# Stepwise swaps in a minibinder against a Thalassotalea hydrolase

The target is hydrolase 2, exosortase A system-associated, from Thalassotalea, or possibly one domain of it.

Target sequence: MSIQGHFIASTKGRIFVSQFGNSKRDVAVLCLPSIAEELNLSRAVLAKQCQAFAQHGLDSFILDYFGTGDSEGEFEESSFNSWFGDVVSVGEWLQSLGYQKLIVLGVRVGALLLGVNQQKLHAQLPILGQIFWKPITSGKVFANQLIRIKQANQMMGNSSDKVNWRNEILAGNDTEIAGYVITKNFIEEIEAAVISAAIEWQSPVNWLELATQKITPATRKFAEASDVITVHTLHTPAFWQVPEVFDLPELSALGVTITHKLLGEY

Starting binder: MEVFSKYEVNPEGVKKLLERYEKLKEELEKELKKKNPNPKEIKKIEFKIRKVKFKLEYKLYQLLSSNFFNEKEFEEILKRI

Modelled complex:
């Protein structure tokens, strides 16, 4: 099976998009990956989901944000807020190809990006429904994960200096973490990104609570606040943070079932 | 809207990234073997190596589900980096 690649023009430069399937149905799934280490570690599982969509005649697309993956630019030239422009650019490109409706699938930070842009998303693109893979609801969680990587690497390098890397970045001292140059603007934007439980969801949301046996208190709060959220629990490995090879057919099958329900093909 | 080209995702990009990774490792060794190695140059080369390594890992995971590699081949390449 081949995966087709495309470079399309976006707001800051050309971005890479992976295409799975070529059915020419009028609906596609647009996938928003996570970033940093999670981008790499979740990629194969996300690609297997997209292959499952293709096997059921549903085209899907995984975008690489500007400054990430195979897209143009460096990470420090991008910003969390600017990545929504990439989502719109790809969505408009898909419309130009004949896709009339989109299902969006957000992984972790990708789900955060969708969550904080609900009004703009639905105003600019014809969204049929949404799928969130273990969404991050507060950008401070991701920022803390990045900083912990730097601190852990510093300790392994036997430095005795206790640098507060968050304060260094916020002072304007760009800091390299695991191959990514992290800027003040990036930290400020990501930490300000929060999905409120009181937000108005404008299409069905299928919230996948992965890698846990029970719904977390945070997820329960969202589900209780809105009738359009359906929570699905599936006890998977936390594949986005574990450098292993995973085959998760129950996850792929769940994704297909959700898309059939959204399409009214149940 | 501008689309530059369609192409299949394939292992050729992995080969080019591996070659770049190996060249950067050689550059690092050359700098470390100098009579007076420049710490600023060492850090610069090390950063480039980390960038290429993470891009390479991205490509390897991207290709894993396309049947270009089996698990053993994937693990062997990952060990090299």
């Amino acid at each position: 099976m081949s995966i087709q690649g495309h470079f399309i023009a976006s707001t800051k430069g050309r971005i890479f998009v992976s295409q799975f399937g070529n059915s020419k149905r009028d609906v596609a799934v647009l996938c928003l990956p996570s970033i940093a280490e999670e981008l790499n570690l979740s990629r194969a599982v996300l690609a297997k989901q997209c292959q499952a969509f293709a096997q059921h005649g549903l085209d899907s697309f995984i975008l690489d944000y500007f400054g990430t993956g195979d897209s143009e630019g460096e990470f420090e030239e991008s910003s969390f807020n600017s990545w929504f422009g990439d989502v719109v650019s790809v969505g408009e490109w898909l419309q130009s190809l004949g896709y009339q409706k989109l299902i969006v699938l957000g992984v972790r930070v990708g789900a955060l990006l969708l969550g904080v842009n609900q009004q703009k998303l639905h105003a600019q693109l014809p969204i049929l429904g949404q799928i969130f893979w273990k969404p991050i609801t507060s950008g401070k969680v991701f920022a803390n994960q990045l900083i912990r990587i730097k601190q852990a690497n510093q300790m392994m390098g036997n430095s005795s200096d206790k640098v507060n890397w968050r304060n260094e970045i916020l002072a304007g001292n760009d800091t390299e973490i695991a191959g990514y140059v992290i800027t003040k603007n990036f930290i400020e934007e990501i930490e300000a990104a929060v999905i409120s439980a009181a937000i108005e969801w404008q299409s069905p949301v299928n919230w996948l609570e992965l890698a846990t046996q029970k719904i977390t208190p945070a997820t329960r709060k969202f589900a209780e606040a809105s009738d359009v959220i359906t929570v699905h629990t599936l006890h998977t490995p936390a594949f986005w943070q574990v450098p292993e090879v995973f085959d998760l057919p129950e996850l792929s099958a769940l994704g297909v079932t959700i898309t059939h329900k959204l399409l009214g093909e149940y | 809207m501008e689309v530059f080209s369609k192409y299949e995702v394939n292992p050729e990009g992995v080969k080019k990234l591996l070659e770049r990774y190996e060249k950067l490792k050689e550059e690092l060794e050359k700098e470390l073997k100098k009579k007076n190695p420049n710490p600023k140059e060492i850090k610069k080369i090390e950063f480039k190596i980390r960038k290429v390594k993470f891009k390479l890992e991205y490509k390897l995971y991207q290709l894993l589900s396309s049947n270009f590699f089996n698990e053993k081949e994937f693990e062997e390449i990952l060990k090299r980096i």

Nothing here is measured, and every structure and outcome is a computed prediction.

Step 1. Against the starting design, the double swap E8L and Y58M likely loses on binding. E8, in the binder's first helix, hydrogen-bonds to target S2. Y58, in the second helix, lies against target L39, R43, G69 and D70 and hydrogen-bonds to R43 and D64. Neither new side chain suits such polar bonds, which may explain the loss, but the variant has no reliable pose and the two effects cannot be separated. The start remains the working design.

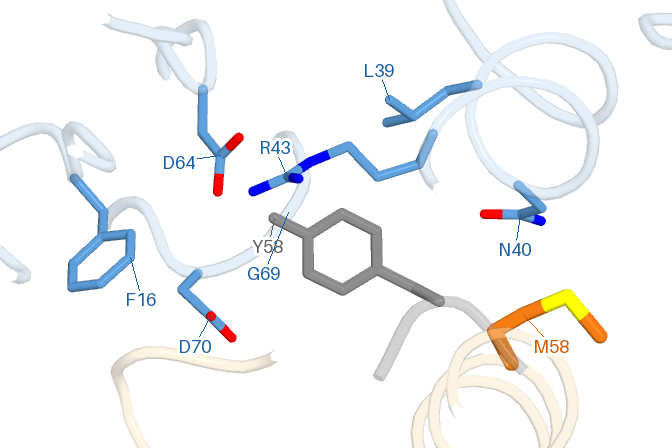
Y58M near target L39, R43, D64 and D70, with the old side chain gray, the new one orange and target residues blue. Only one of the repeated predictions is pictured each time, with dashes for its possible hydrogen bonds; the text counts only contacts that most of the models share.

Step 2. Once Y58A is made, the binder is predicted to grip the target far more loosely than the working design does. Alanine removes both the ring that covers target L39 and the hydroxyl available to R43 and D64, and no convincing complex forms. This lone swap suggests that Y58 is an anchor, and the tyrosine stays.

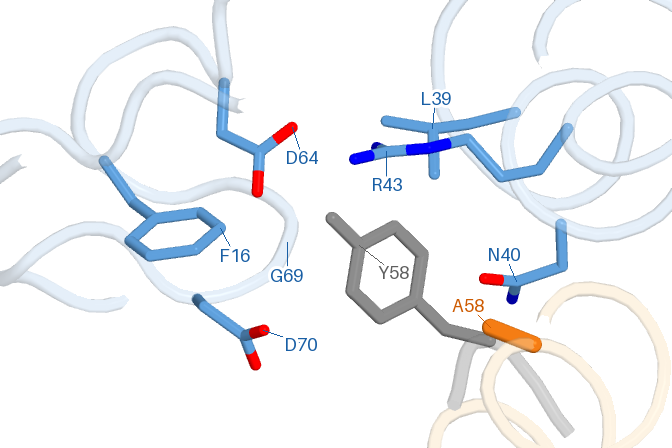
Y58A beside target L39, R43, D64 and D70.

Step 3. In silico, the M1K variant's affinity is on par with the working design's. The binder's N-terminal methionine rests on target W93, while lysine finds no lasting partner. That hydrophobic contact therefore seems dispensable. The swap is not carried forward.

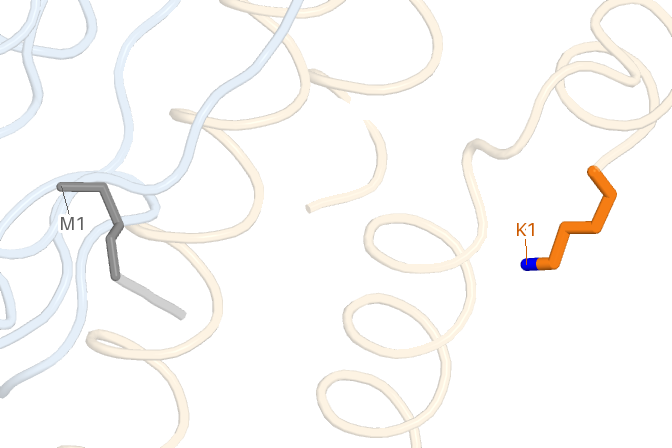
M1K, with the old binder overlaid on the new pose and no target residue near enough to draw.

Step 4. L64F with S66E is predicted to reduce affinity. Late in the binder's second helix, L64 sits against target A44 and V245, and S66 against target I3. A wider ring could crowd the first site, and a carboxylate may be unwelcome beside the nonpolar I3. With the pose uncertain, either could be responsible, and both are dropped.

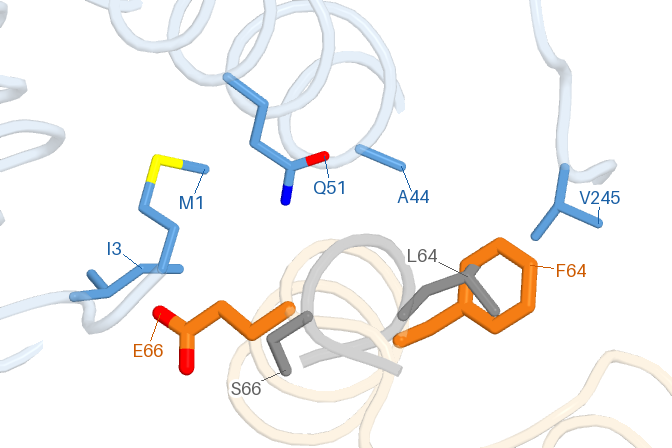
L64F and S66E among target I3, A44, Q51 and V245.

Step 5. M1Y in the binder is expected to lower affinity. Tyrosine could in principle stack on target W93, where methionine lies, yet the model finds no dependable placement for the binder. Since lysine gives up that contact at no evident cost, the contacts do not explain this decline. M1 stays.

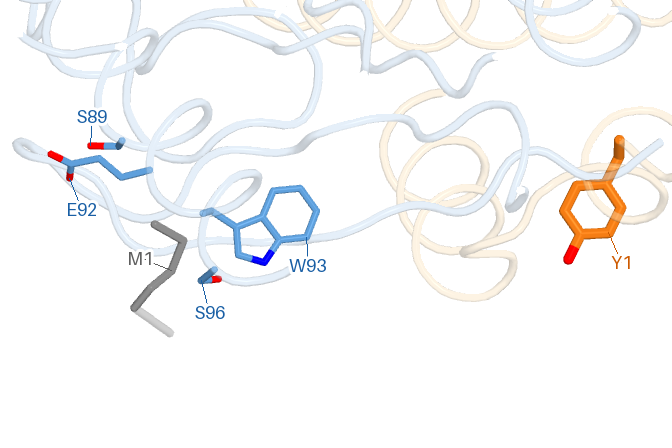
M1Y overlaid on the earlier pose, near target S89, E92, W93 and S96.

Step 6. Against the working design, R20E with Q62V likely loses on binding. Binder R20, in the first helix, has no regular target partner, and Q62, in the second, only grazes target I3, F16, S18, R43 and D70. The pose becomes uncertain, and such faint contacts hardly say why. The charge reversal or valine's poor fit to helices might unsettle the binder itself. Neither is kept.

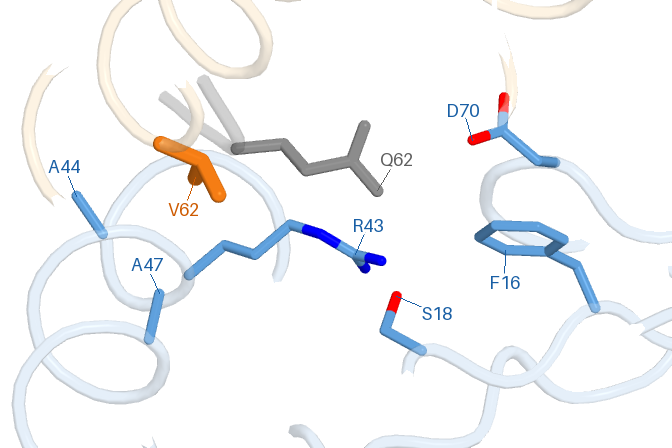
Q62V near target F16, S18, R43 and D70.

Step 7. Once K6I and S65G are made, the binder is predicted to hold the target more tightly. In the first helix, K6 lies on target H6, whereas isoleucine brushes target I3, F16 and S18, a largely nonpolar patch that plausibly suits it. In the second, glycine gives up serine's packing on target A47 but keeps the backbone hydrogen bond to Q51. Elsewhere, binder R50 gains packing on target E176, and binder F47 leaves target G179. Neither swap can claim the gain alone, and both enter the working design.

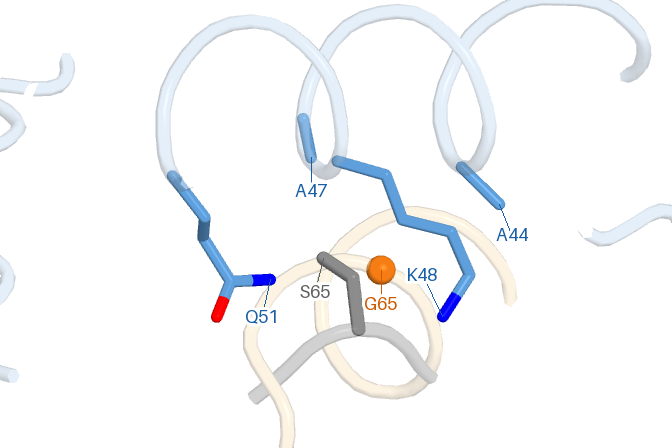
S65G beside target A44, A47, K48 and Q51.

Step 8. In silico, the affinity of the M1Y, E2G and E71D variant declines sharply. In the binder's N-terminal loop, E2 skims target G5, H6 and F7, while E71 in its third helix leans on target V245. Glycine could loosen the loop, aspartate may be too short for V245, and M1Y is already unfavorable in step 5. No credible pose emerges to distinguish these causes, and all three are discarded.

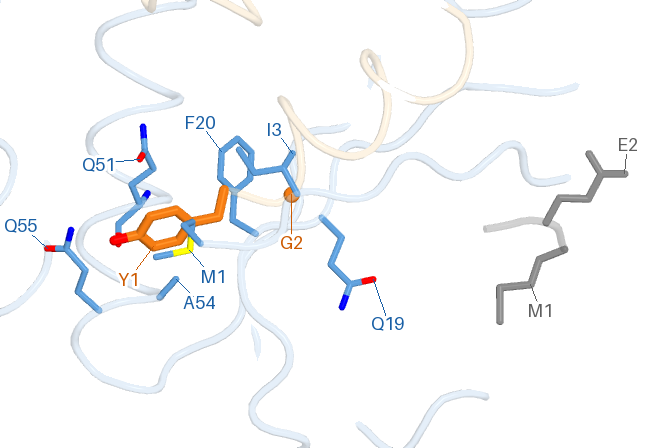
M1Y and E2G overlaid on the earlier pose, near target I3, F20, Q51 and Q55.

Step 9. E2H, compared with the working design, is predicted to reduce affinity greatly. The binder loses a negative charge and any well-defined position on the target. Both variants lacking E2 fare badly, so the glutamate may matter, though its glancing contacts with target G5, H6 and F7 do not show how. E2 stays.

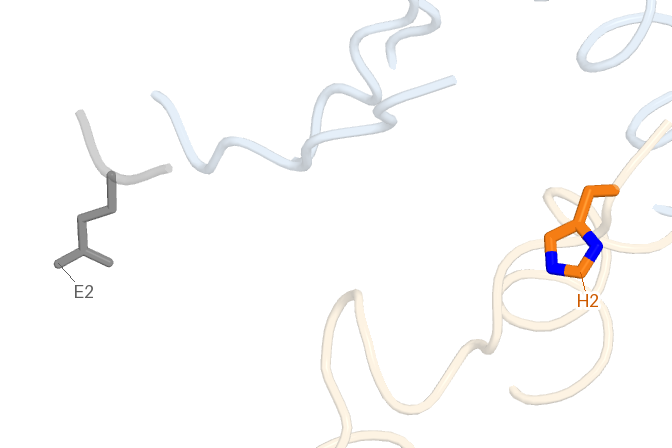
E2H overlaid on the earlier pose, with no target residue near enough to draw.

Step 10. K51R in the binder's second helix is expected to raise affinity. Lysine forms a salt bridge with target E74. Arginine bridges to both E74 and E76 and packs against E74 and G179, probably because its longer, broader charged group can span the neighboring carboxylates. Binder K55 also gains a salt bridge to target E74, and binder Q62 a hydrogen bond to target D70. R51 joins the working design.

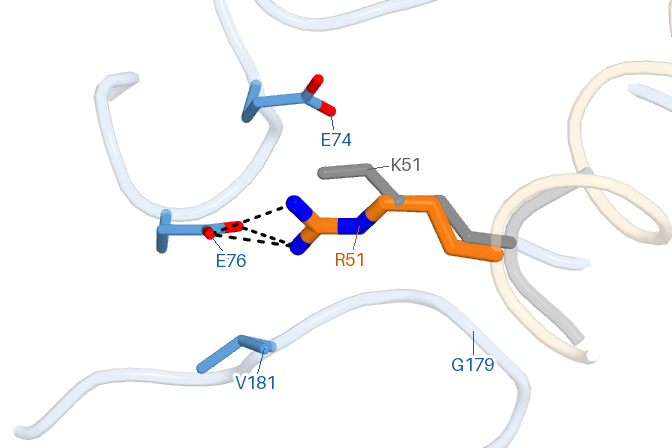
K51R with target E74, E76, G179 and V181.

Step 11. Against the working design, S66I likely loses heavily on binding. Binder S66 sits at the fringe of target I3, F20, A47 and Q51. Isoleucine might seem a match for these mostly nonpolar neighbors, but the complex is no longer reliably modelled. Together with S66E in step 4, this hints that larger side chains fit poorly here. Serine stays.

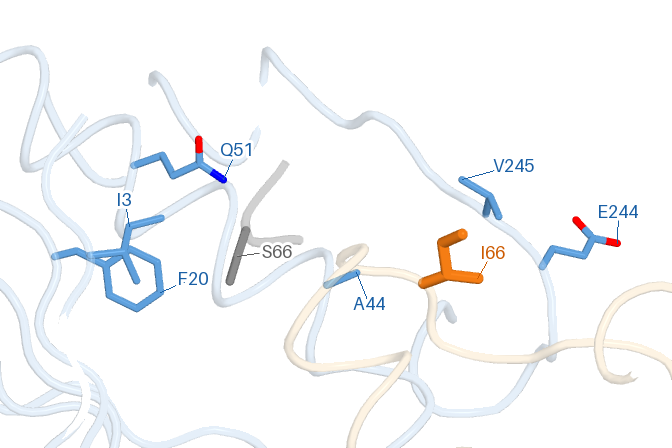
S66I overlaid on the earlier pose, near target I3, F20, Q51 and V245.

Step 12. Once F4A and Y7F are made, the modelled grip on the target is much looser. Alanine strips away the ring that binder F4 lays on target F7. Binder Y7, which by now has no persistent target contact, loses only its hydroxyl. The lost packing is a possible cause, but with paired swaps and no trustworthy pose, that is unproven. Both are dropped.

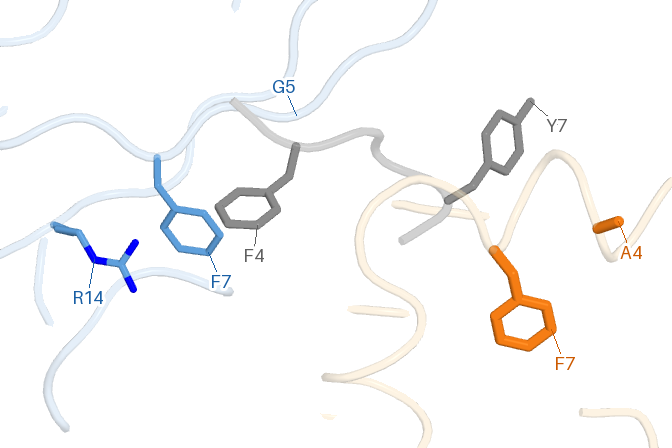
F4A and Y7F overlaid on the earlier pose, near target G5, F7 and R14.

Step 13. In silico, affinity falls steeply with F4L, K59Q and E71R. Binder L4 still packs on target F7. Q59 trades lysine's salt bridge with target D70 for a hydrogen bond, and R71 only grazes target V245 and D247, where glutamate packed on V245. Binder K55 loses its bridge to target E74, and R51 and F54 lose some packing. New contacts from binder Y61 to target A44, and from Q62 to target S18 and R43, do not compensate. Weaker charge pairing is a plausible cause, though no swap is isolated. None is kept.

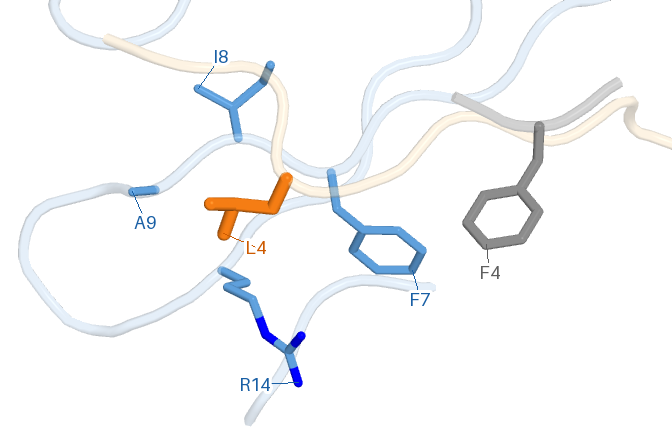
F4L, with the old binder overlaid on the new pose, near target F7, I8, A9 and R14.

Step 14. N10I, F54N and L78M together are predicted to enhance affinity. Binder position 10 barely reaches target D70 before or after, and position 78 stays clear of the interface. At 54, in the second helix, asparagine gives up phenylalanine's packing on target A36 and N40, keeps the backbone bond to N40 and the contact with Y180, and adds a hydrogen bond to the backbone of A178. Binder V3, F47 and R50 gain packing on target Q4, G179 and A178 respectively, while R51 leaves G179. A small amide may suit this exposed stretch of target backbone, but the credit belongs to the set. All three enter the working design.

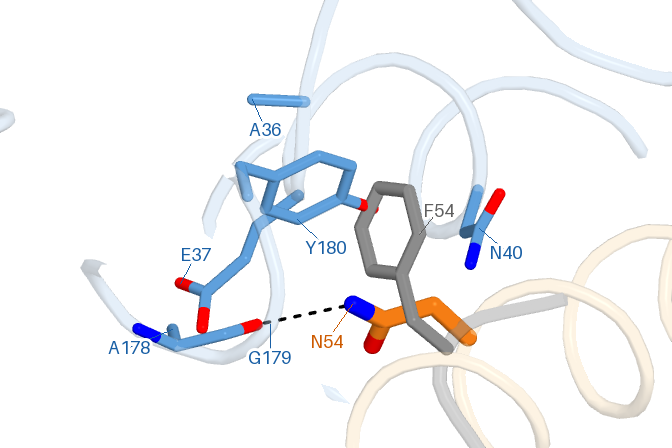
F54N among target A36, N40, A178 and Y180.

Step 15. F4S with Q62A is expected to leave affinity about intact. Binder S4 loses phenylalanine's contacts with target G5 and F7, and binder V3 and I6 lose their packing too. A62 still touches target R43 but cannot hydrogen-bond to D70. These contacts appear expendable here, which cautions against blaming step 12 on F4A alone. Neither swap is adopted.

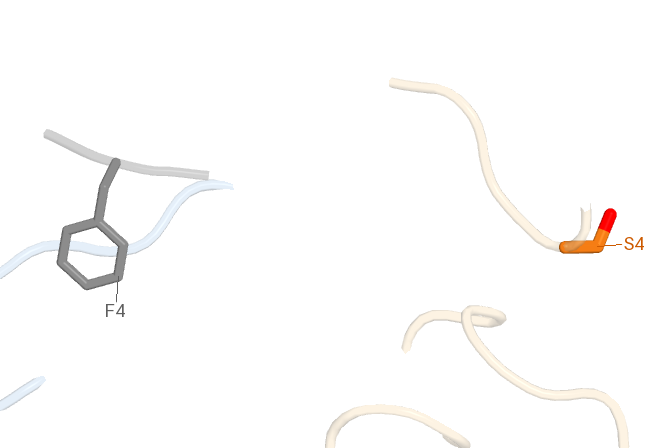
F4S, with the old binder overlaid on the new pose and no target residue near enough to draw.

The best design overall comes from step 14 and carries K6I, N10I, K51R, F54N, S65G and L78M. Its interface is confidently modelled, and its predicted binding is far better than the start's.

Final binder: MEVFSIYEVIPEGVKKLLERYEKLKEELEKELKKKNPNPKEIKKIEFKIRRVKNKLEYKLYQLLGSNFFNEKEFEEIMKRI

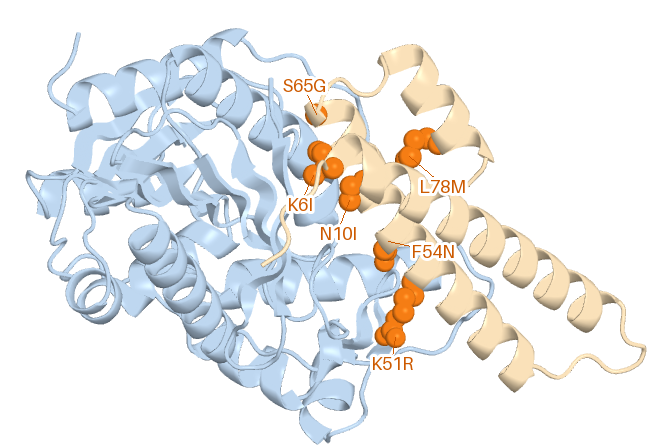
The final complex, with the target pale blue, the binder pale orange and side chains that differ from the start as orange spheres.

The predictions favor an interface carried by the binder's second helix. The clearest single-swap evidence is for tyrosine at 58, packing and hydrogen-bonding around target R43 and D64, and for arginine at 51, facing target E74 and E76. Binder R50, K55 and K59 extend that positive face toward target E176, E74 and D70. Support for asparagine at 54, glycine at 65 and isoleucine at 6 comes only from combined swaps. Binder F47 packs on target V181, Y61 on L41, and L64, E71 and F74 on V245, while the N-terminal packing seems less essential.

The predictions argue against shrinking Y58, enlarging S66, replacing E2 or putting tyrosine at position 1 and, more tentatively, against neutralizing K59 or altering E71.